# Side-chain replacements in a minibinder against a Spo0E-like protein

The target is the Spo0E-like sporulation regulatory protein from Hydrogenispora ethanolica.

Target sequence: MRHRKSTIQPTASNPIDILKQEIAASRRILHDLWNAHGAGDPAVVAASVELDCLINQYHRLKGERADRPDYRELSE

Starting binder sequence: SITEEFMRLTAELKKFDDYVDENPDDPGPLSEEDKKTLEKMLKMAEAIEAEMKKMPSSPAVEKILRIITVMKPLLRYMILLTEMANQ

Structure prediction before any mutation:
Amino acid sequence: MRHRKSTIQPTASNPIDILKQEIAASRRILHDLWNAHGAGDPAVVAASVELDCLINQYHRLKGERADRPDYRELSE
Amino acid sequence: SITEEFMRLTAELKKFDDYVDENPDDPGPLSEEDKKTLEKMLKMAEAIEAEMKKMPSSPAVEKILRIITVMKPLLRYMILLTEMANQ
């Protein structure tokens, strides 16, 4: 008797790990821009806004866990 | 003065940022004491921001506010690193 077992695992690209990588990359871009241009430069400010956005997204995913679906509301 | 506090805060943050940059593949071994320091720094950045917003608008005030806008996400990132190390 053979029991076929389908193991459902997160792929190598699970969303939290991808987001951690994006956050680290975004911080690295910000670091390089700050060193090149100074903290008050518009490009540095823009990079910081992106980093903050990604961090907020990370907290949302961690607070929602994988068991909370992302609903797109449809009128009707 | 508030300007001296701002400059110390910026220098302290740059020190943490340089430390993290030396270990780009590993979040770095930030301690619980580092987390407390970073949280204090974030509170200080918010306090400076509030004080600067009460001041008459000027190019110097606007520049400090822009720099604080950059500092806060970096501080939040460093705090996040301490939380990920505790996983």

Every structure described here, and every gain, loss or tie in binding, is a computational estimate rather than a measurement.

Variant 1. Lys43Ala + Ile67Thr is predicted to bind about as tightly as the starting design. Position 43, in the binder's second helix, has no lasting target contact with either side chain. In the third helix, threonine rests against the target's Ala39 as isoleucine does, suggesting that this loop tolerates a more polar neighbour. Neither replacement is kept.

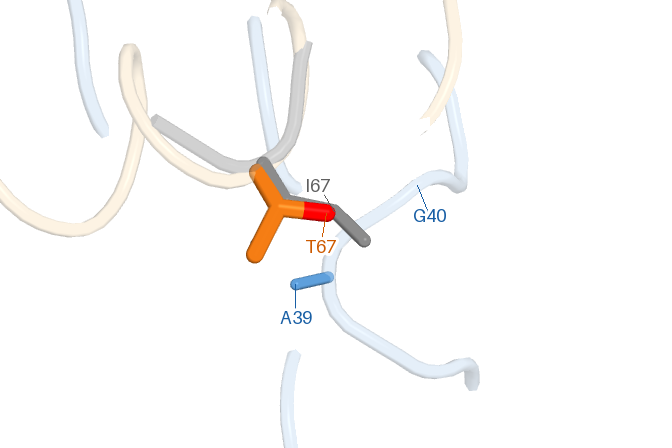
Ile67Thr beside target Ala39 and Gly40, with the old side chain in gray, the new one in orange and target residues in blue. Here and below, any dashes link polar atoms that lie close in one sampled model; the text goes by what most predictions agree on, which may be fewer bonds.

Variant 2. With Arg66Gln + Ile67His, the prediction is again level, and the starting design stays. Gln66 trades arginine's hydrogen bond to the backbone of target Gly40 for simple contact with Ala39 and Gly40. His67 keeps Ala39 and reaches target Trp34, while binder Val70 shifts from target Val45 and Ser48 toward Ala39. The gains and losses may cancel.

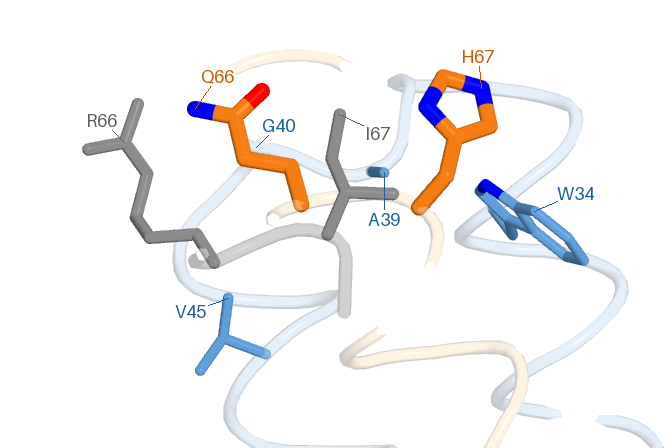
Arg66Gln + Ile67His with target Trp34, Ala39, Gly40 and Val45.

Variant 3. Val70Ile + Arg76Met + Met84Ala comes out behind in the prediction and is dropped. Along the third helix, Ile70 gains target Leu30 and Ala39 but loses Val45. Met76 lies against target Ile55 and cannot form arginine's salt bridge with Asp52, and Ala84 only grazes target Lys20. Binder Arg66 also loses its hydrogen bond. The missing charge pair and the shorter residue at 84 are both plausible costs.

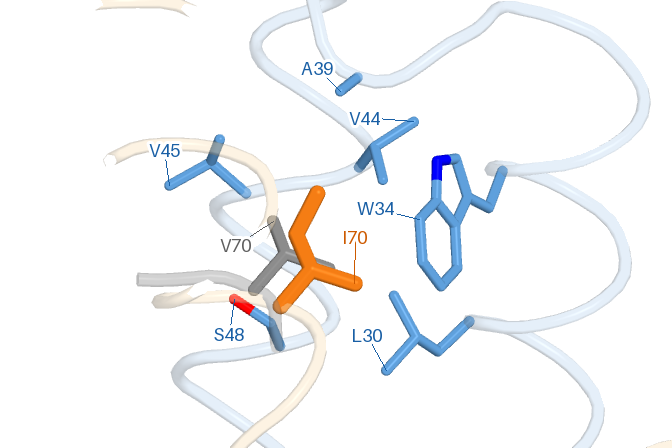
Val70Ile among target Leu30, Trp34, Ala39, Val44, Val45 and Ser48.

Variant 4. Asp18Trp, in the first helix, is predicted to bind more weakly and is not kept. Aspartate only brushes target His31, and tryptophan finds no stable partner. Binder Leu74 gains contact with target Arg27, but Asp17 loses its backbone hydrogen bond to that arginine and Asp21 its salt bridge. The bulky ring may disturb its polar neighbours.

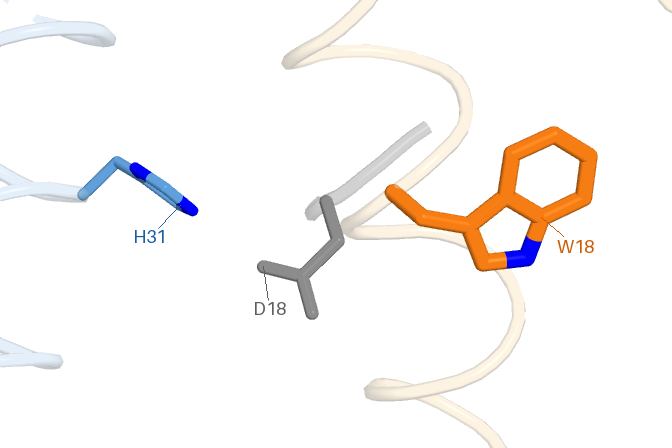
Asp18Trp near target His31.

Variant 5. Asp21Ser makes no clear difference to predicted binding, so the starting design remains. Serine gives up the salt bridge with target Arg27, and binder Val20 loses touch with that residue too. The hydroxyl side chain still hydrogen bonds to Arg27 and His31, however, which may be enough while binder Asp17 supplies a negative charge nearby.

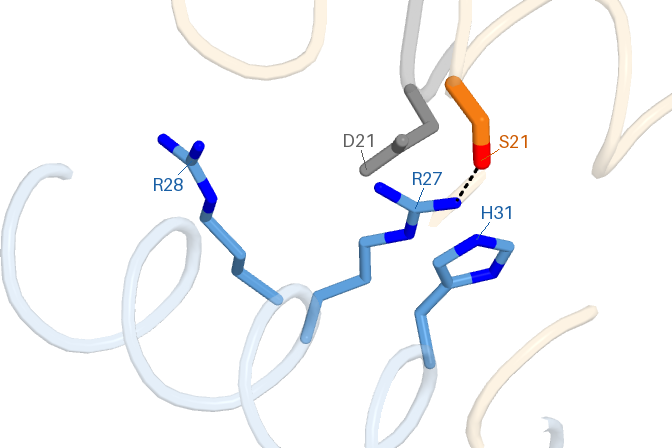
Asp21Ser with target Arg27, Arg28 and His31.

Variant 6. For Asp17Ser + Leu74Met, the prediction is weaker binding, and the pair is discarded. Binder Asp17 holds target Arg27 through a salt bridge and a backbone hydrogen bond, and also hydrogen bonds to His31. Serine retains only a faint contact with Arg27. Met74 covers target Leu30 and Trp34 just as leucine does, so the lost carboxylate is the likelier cause.

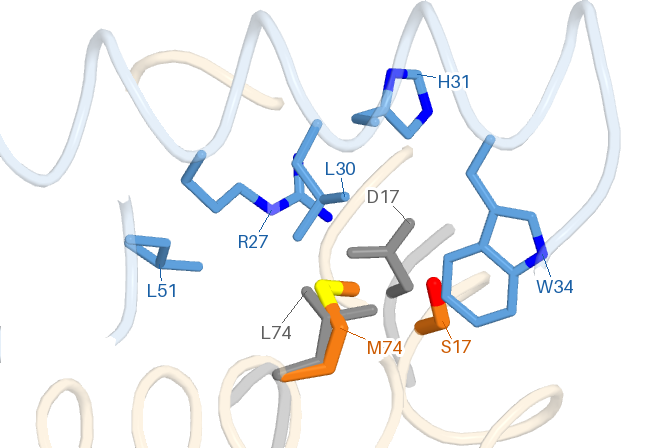
Asp17Ser + Leu74Met with target Arg27, Leu30, His31, Trp34 and Leu51.

Variant 7. Leu74Pro + Arg76Tyr + Tyr77Thr falls far behind in the prediction and is dropped. No reliable bound arrangement emerges, so its contacts are unknown. The original third-helix residues meet target Leu30 and Trp34 (Leu74), Asp52 (Arg76), and Ile23, Arg27 and Leu51 (Tyr77). Replacing all three probably strips much of the interface, and proline, lacking an amide hydrogen, may also distort the helix.

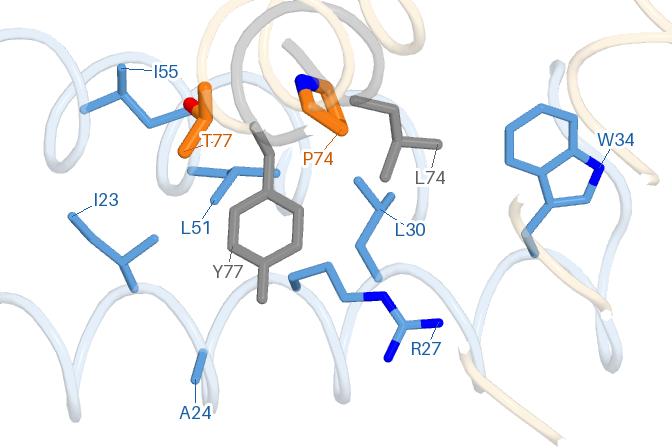
Leu74Pro and Tyr77Thr laid onto the earlier design's pose, with target Ile23, Ala24, Arg27, Leu30, Trp34, Leu51 and Ile55.

Variant 8. Leu74Thr + Tyr77His + Leu80Tyr is predicted to bind much more weakly and is also set aside. Thr74 keeps target Trp34 but loses Leu30. His77 exchanges target Ile23 for Ile55, and Tyr80 makes the opposite exchange. Binder Asp17 also loses its hydrogen bonds to target Arg27 and His31. More polar side chains likely suit this hydrophobic stretch poorly, though their individual effects cannot be separated.

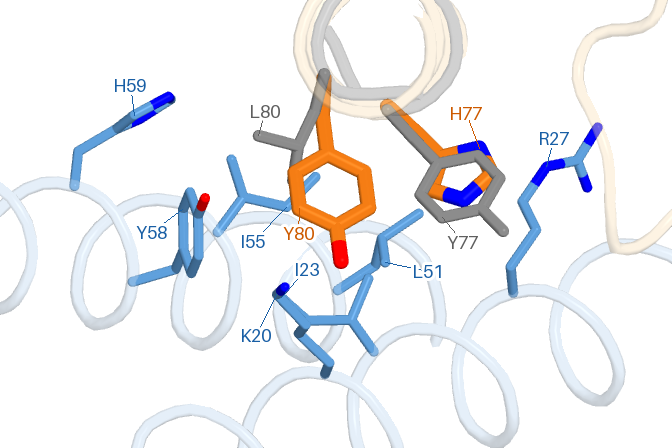
Tyr77His + Leu80Tyr with target Lys20, Ile23, Arg27, Leu51, Ile55, Tyr58 and His59.

Variant 9. Arg66Tyr + Pro73Met comes out well behind the starting design in the prediction and is not retained. Tyr66 leans on target Val45 instead of hydrogen bonding to Gly40. Where Pro73 sits against target Ser48, Leu51 and Asp52, methionine misses Leu51. Binder Arg76 gains contacts with target Ile55 and Asn56, to no net benefit. A long side chain may fit badly at 73, although Tyr66 could also be responsible.

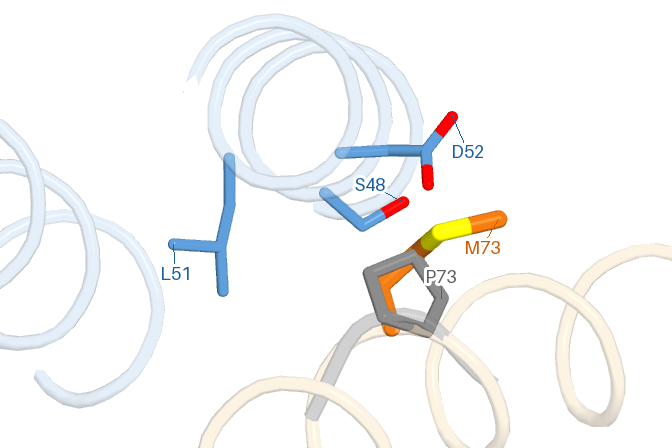
Pro73Met against target Ser48, Leu51 and Asp52.

Variant 10. Thr69Pro + Pro73Ala is predicted to bind more tightly and becomes the best design so far. Position 69 only skims the target, near Ser48, before and after. Ala73 keeps target Ser48 but gives up Leu51 and Asp52, so the contacts do not explain the gain. Moving the proline one turn earlier and leaving a helix-favouring alanine in its place may improve the shape of the third helix.

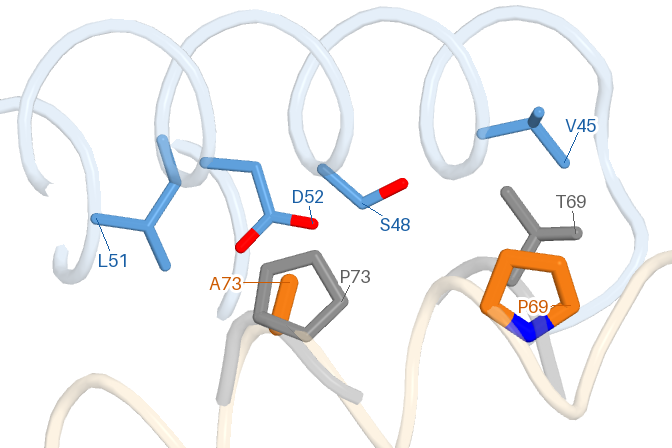
Thr69Pro + Pro73Ala with target Val45, Ser48, Leu51 and Asp52.

Variant 11. Leu74Met, alone this time, ties with the best design so far in the prediction and is not adopted. Methionine preserves the contacts with target Leu30 and Trp34 and adds His31, while binder Ile67 slips off target Gly40. Either hydrophobic side chain seems to serve. Although the background differs, this supports Asp17Ser as the costly part of variant 6.

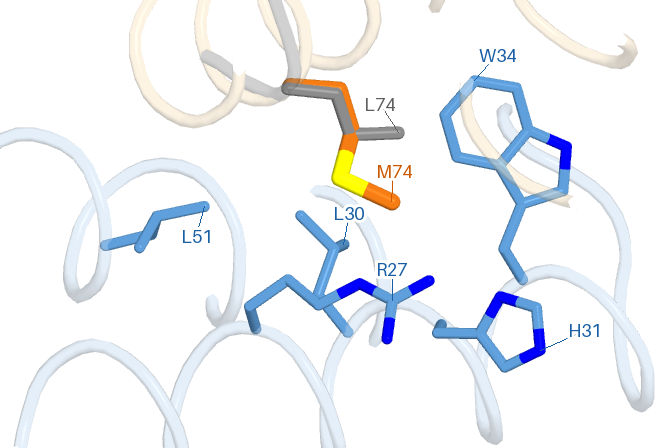
Leu74Met with target Arg27, Leu30, His31, Trp34 and Leu51.

Variant 12. Much weaker binding is predicted for Ile67Val + Ala73Gly + Glu83Ile, which is dropped. Val67 keeps target Ala39 but loses Gly40. Gly73 loses target Ser48 and only brushes Leu51 and Ile55, while position 83 remains marginal beside target His59. Glycine is a reasonable suspect, since it removes a methyl group from the interface and tends to destabilize helices, but it is not tested alone.

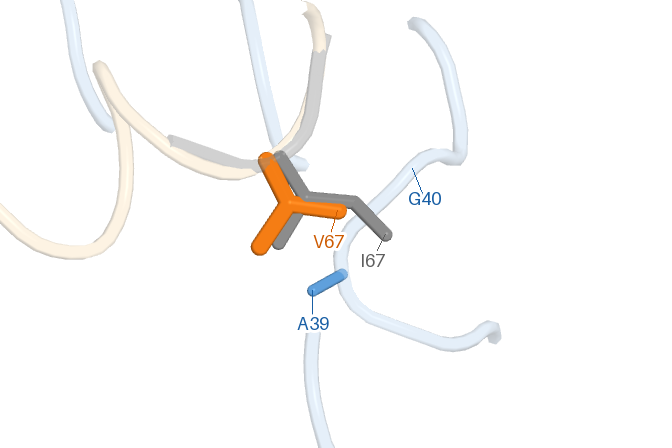
Ile67Val beside target Ala39 and Gly40.

Variant 13. Leu80Ile + Glu83Arg + Gln87Tyr comes out behind in the prediction, so the design from variant 10 stands. Ile80 keeps target Tyr58 and gains His59 but loses Ile23 and Ile55. At the binder's C terminus, Tyr87 forfeits glutamine's hydrogen bond to target Lys62. A new salt bridge between Arg83 and target Glu64 apparently cannot offset these losses.

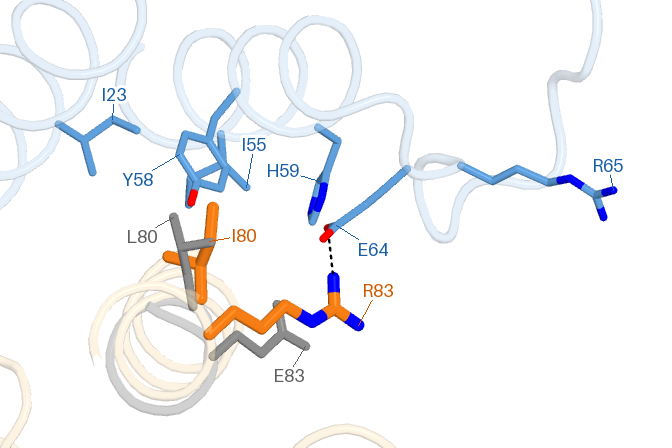
Leu80Ile + Glu83Arg with target Ile23, Ile55, Tyr58, His59, Glu64 and Arg65.

Variant 14. Arg66His + Glu83Asp is predicted to bind more weakly and is not carried forward. In this background position 66 only grazes target Gly40 and Val45 with either residue, and Asp83 loses a faint contact with target His59. Binder Ile67 leaves target Gly40, while binder Pro24 meets target Arg28. These small shifts offer no clear explanation.

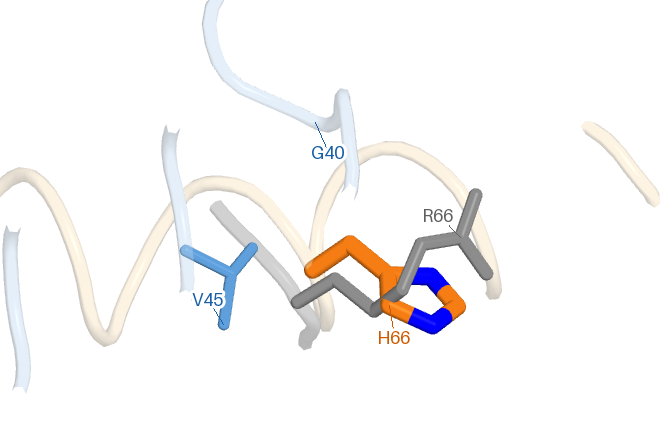
Arg66His near target Gly40 and Val45.

Variant 15. Asp21Glu comes out ahead in the prediction and is now the best design so far. Glutamate keeps the salt bridge with target Arg27 and the contact with His31, and it also lies against the Arg27 side chain. Elsewhere, binder Pro24 meets target Arg28, binder Pro69 meets Arg72 near the target's C terminus, and binder Ile67 leaves Gly40. Since serine made no clear difference here, the extra reach may matter more than charge alone.

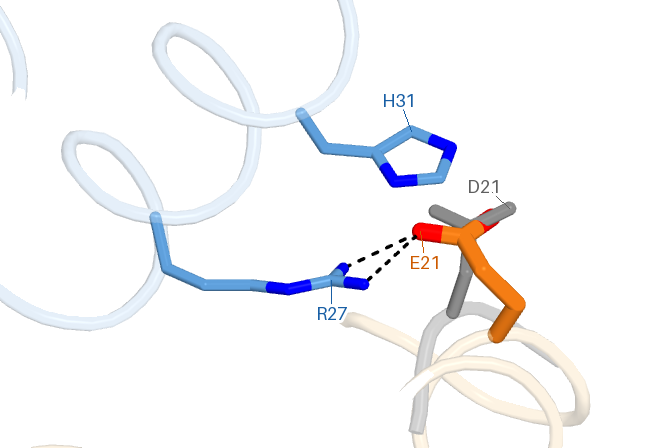
Asp21Glu with target Arg27 and His31.

Variant 16. Thr10Lys + Leu13Val + Met84Ile is predicted to bind more tightly still and is kept. In the first helix, Lys10 reaches target Trp34, which threonine does not, and position 13 has no lasting contact before or after. Ile84 meets target Lys20 and Tyr58 as methionine does. Binder Lys14 now lies against Trp34 and hydrogen bonds to target Asn35. Binder Glu21 gains a salt bridge with target Arg28, as binder Pro24 and Asp25 release it and Val20 leaves Arg27. Lysine's long hydrocarbon stem suits an indole ring and may contribute, but no replacement is isolated.

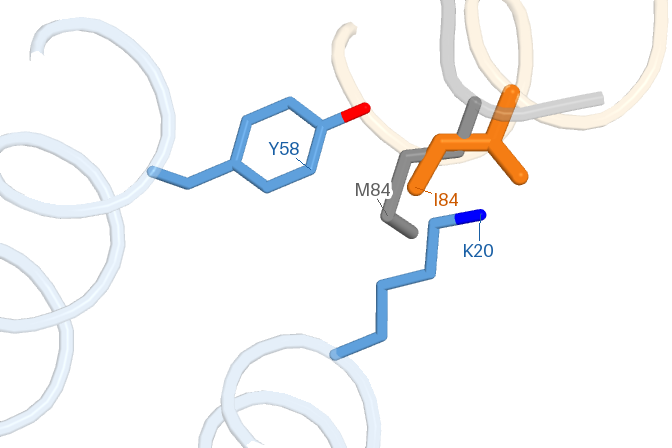
Met84Ile with target Lys20 and Tyr58.

The best design overall is variant 16, carrying Thr10Lys + Leu13Val + Asp21Glu + Thr69Pro + Pro73Ala + Met84Ile. It is predicted to bind much more tightly than the starting design, with a confidently modelled interface.

Final binder sequence: SITEEFMRLKAEVKKFDDYVEENPDDPGPLSEEDKKTLEKMLKMAEAIEAEMKKMPSSPAVEKILRIIPVMKALLRYMILLTEIANQ

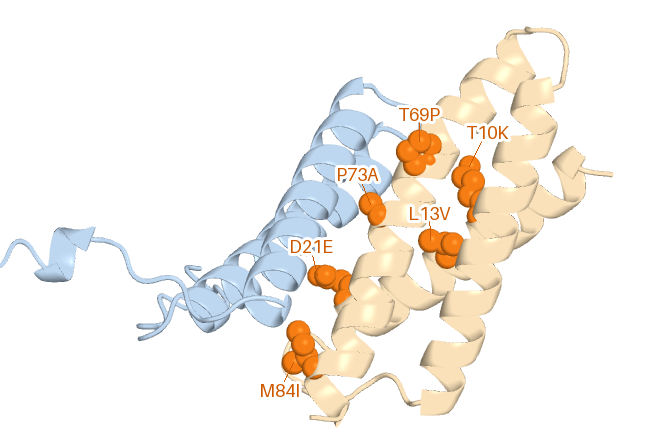
The final complex, with the target in pale blue, the binder in pale orange and side chains that differ from the start as orange spheres.

Against this target, the predictions favor a binder that pairs an acidic patch with a hydrophobic stripe. On the first helix, Asp17 and the longer Glu21 engage the target's Arg27, Arg28 and His31, while Lys10 and Lys14 lie against its Trp34. On the third helix, Val70 and leucine or methionine at 74 cover target Leu30 and Trp34. Binder Tyr77, Leu80 and Ile84 continue the stripe over target Ile23, Leu51, Ile55 and Tyr58, with binder Arg76 pairing with target Asp52 alongside. Facing target Ser48, the favored arrangement is a small alanine at 73 together with proline at 69, whereas position 67 accepts varied side chains.

The predictions disfavor tryptophan at binder position 18. They also suggest avoiding loss of the carboxylate at 17, glycine or methionine at 73, proline at 74, and smaller polar residues at 74 and 77, though all of these were tried only alongside other replacements.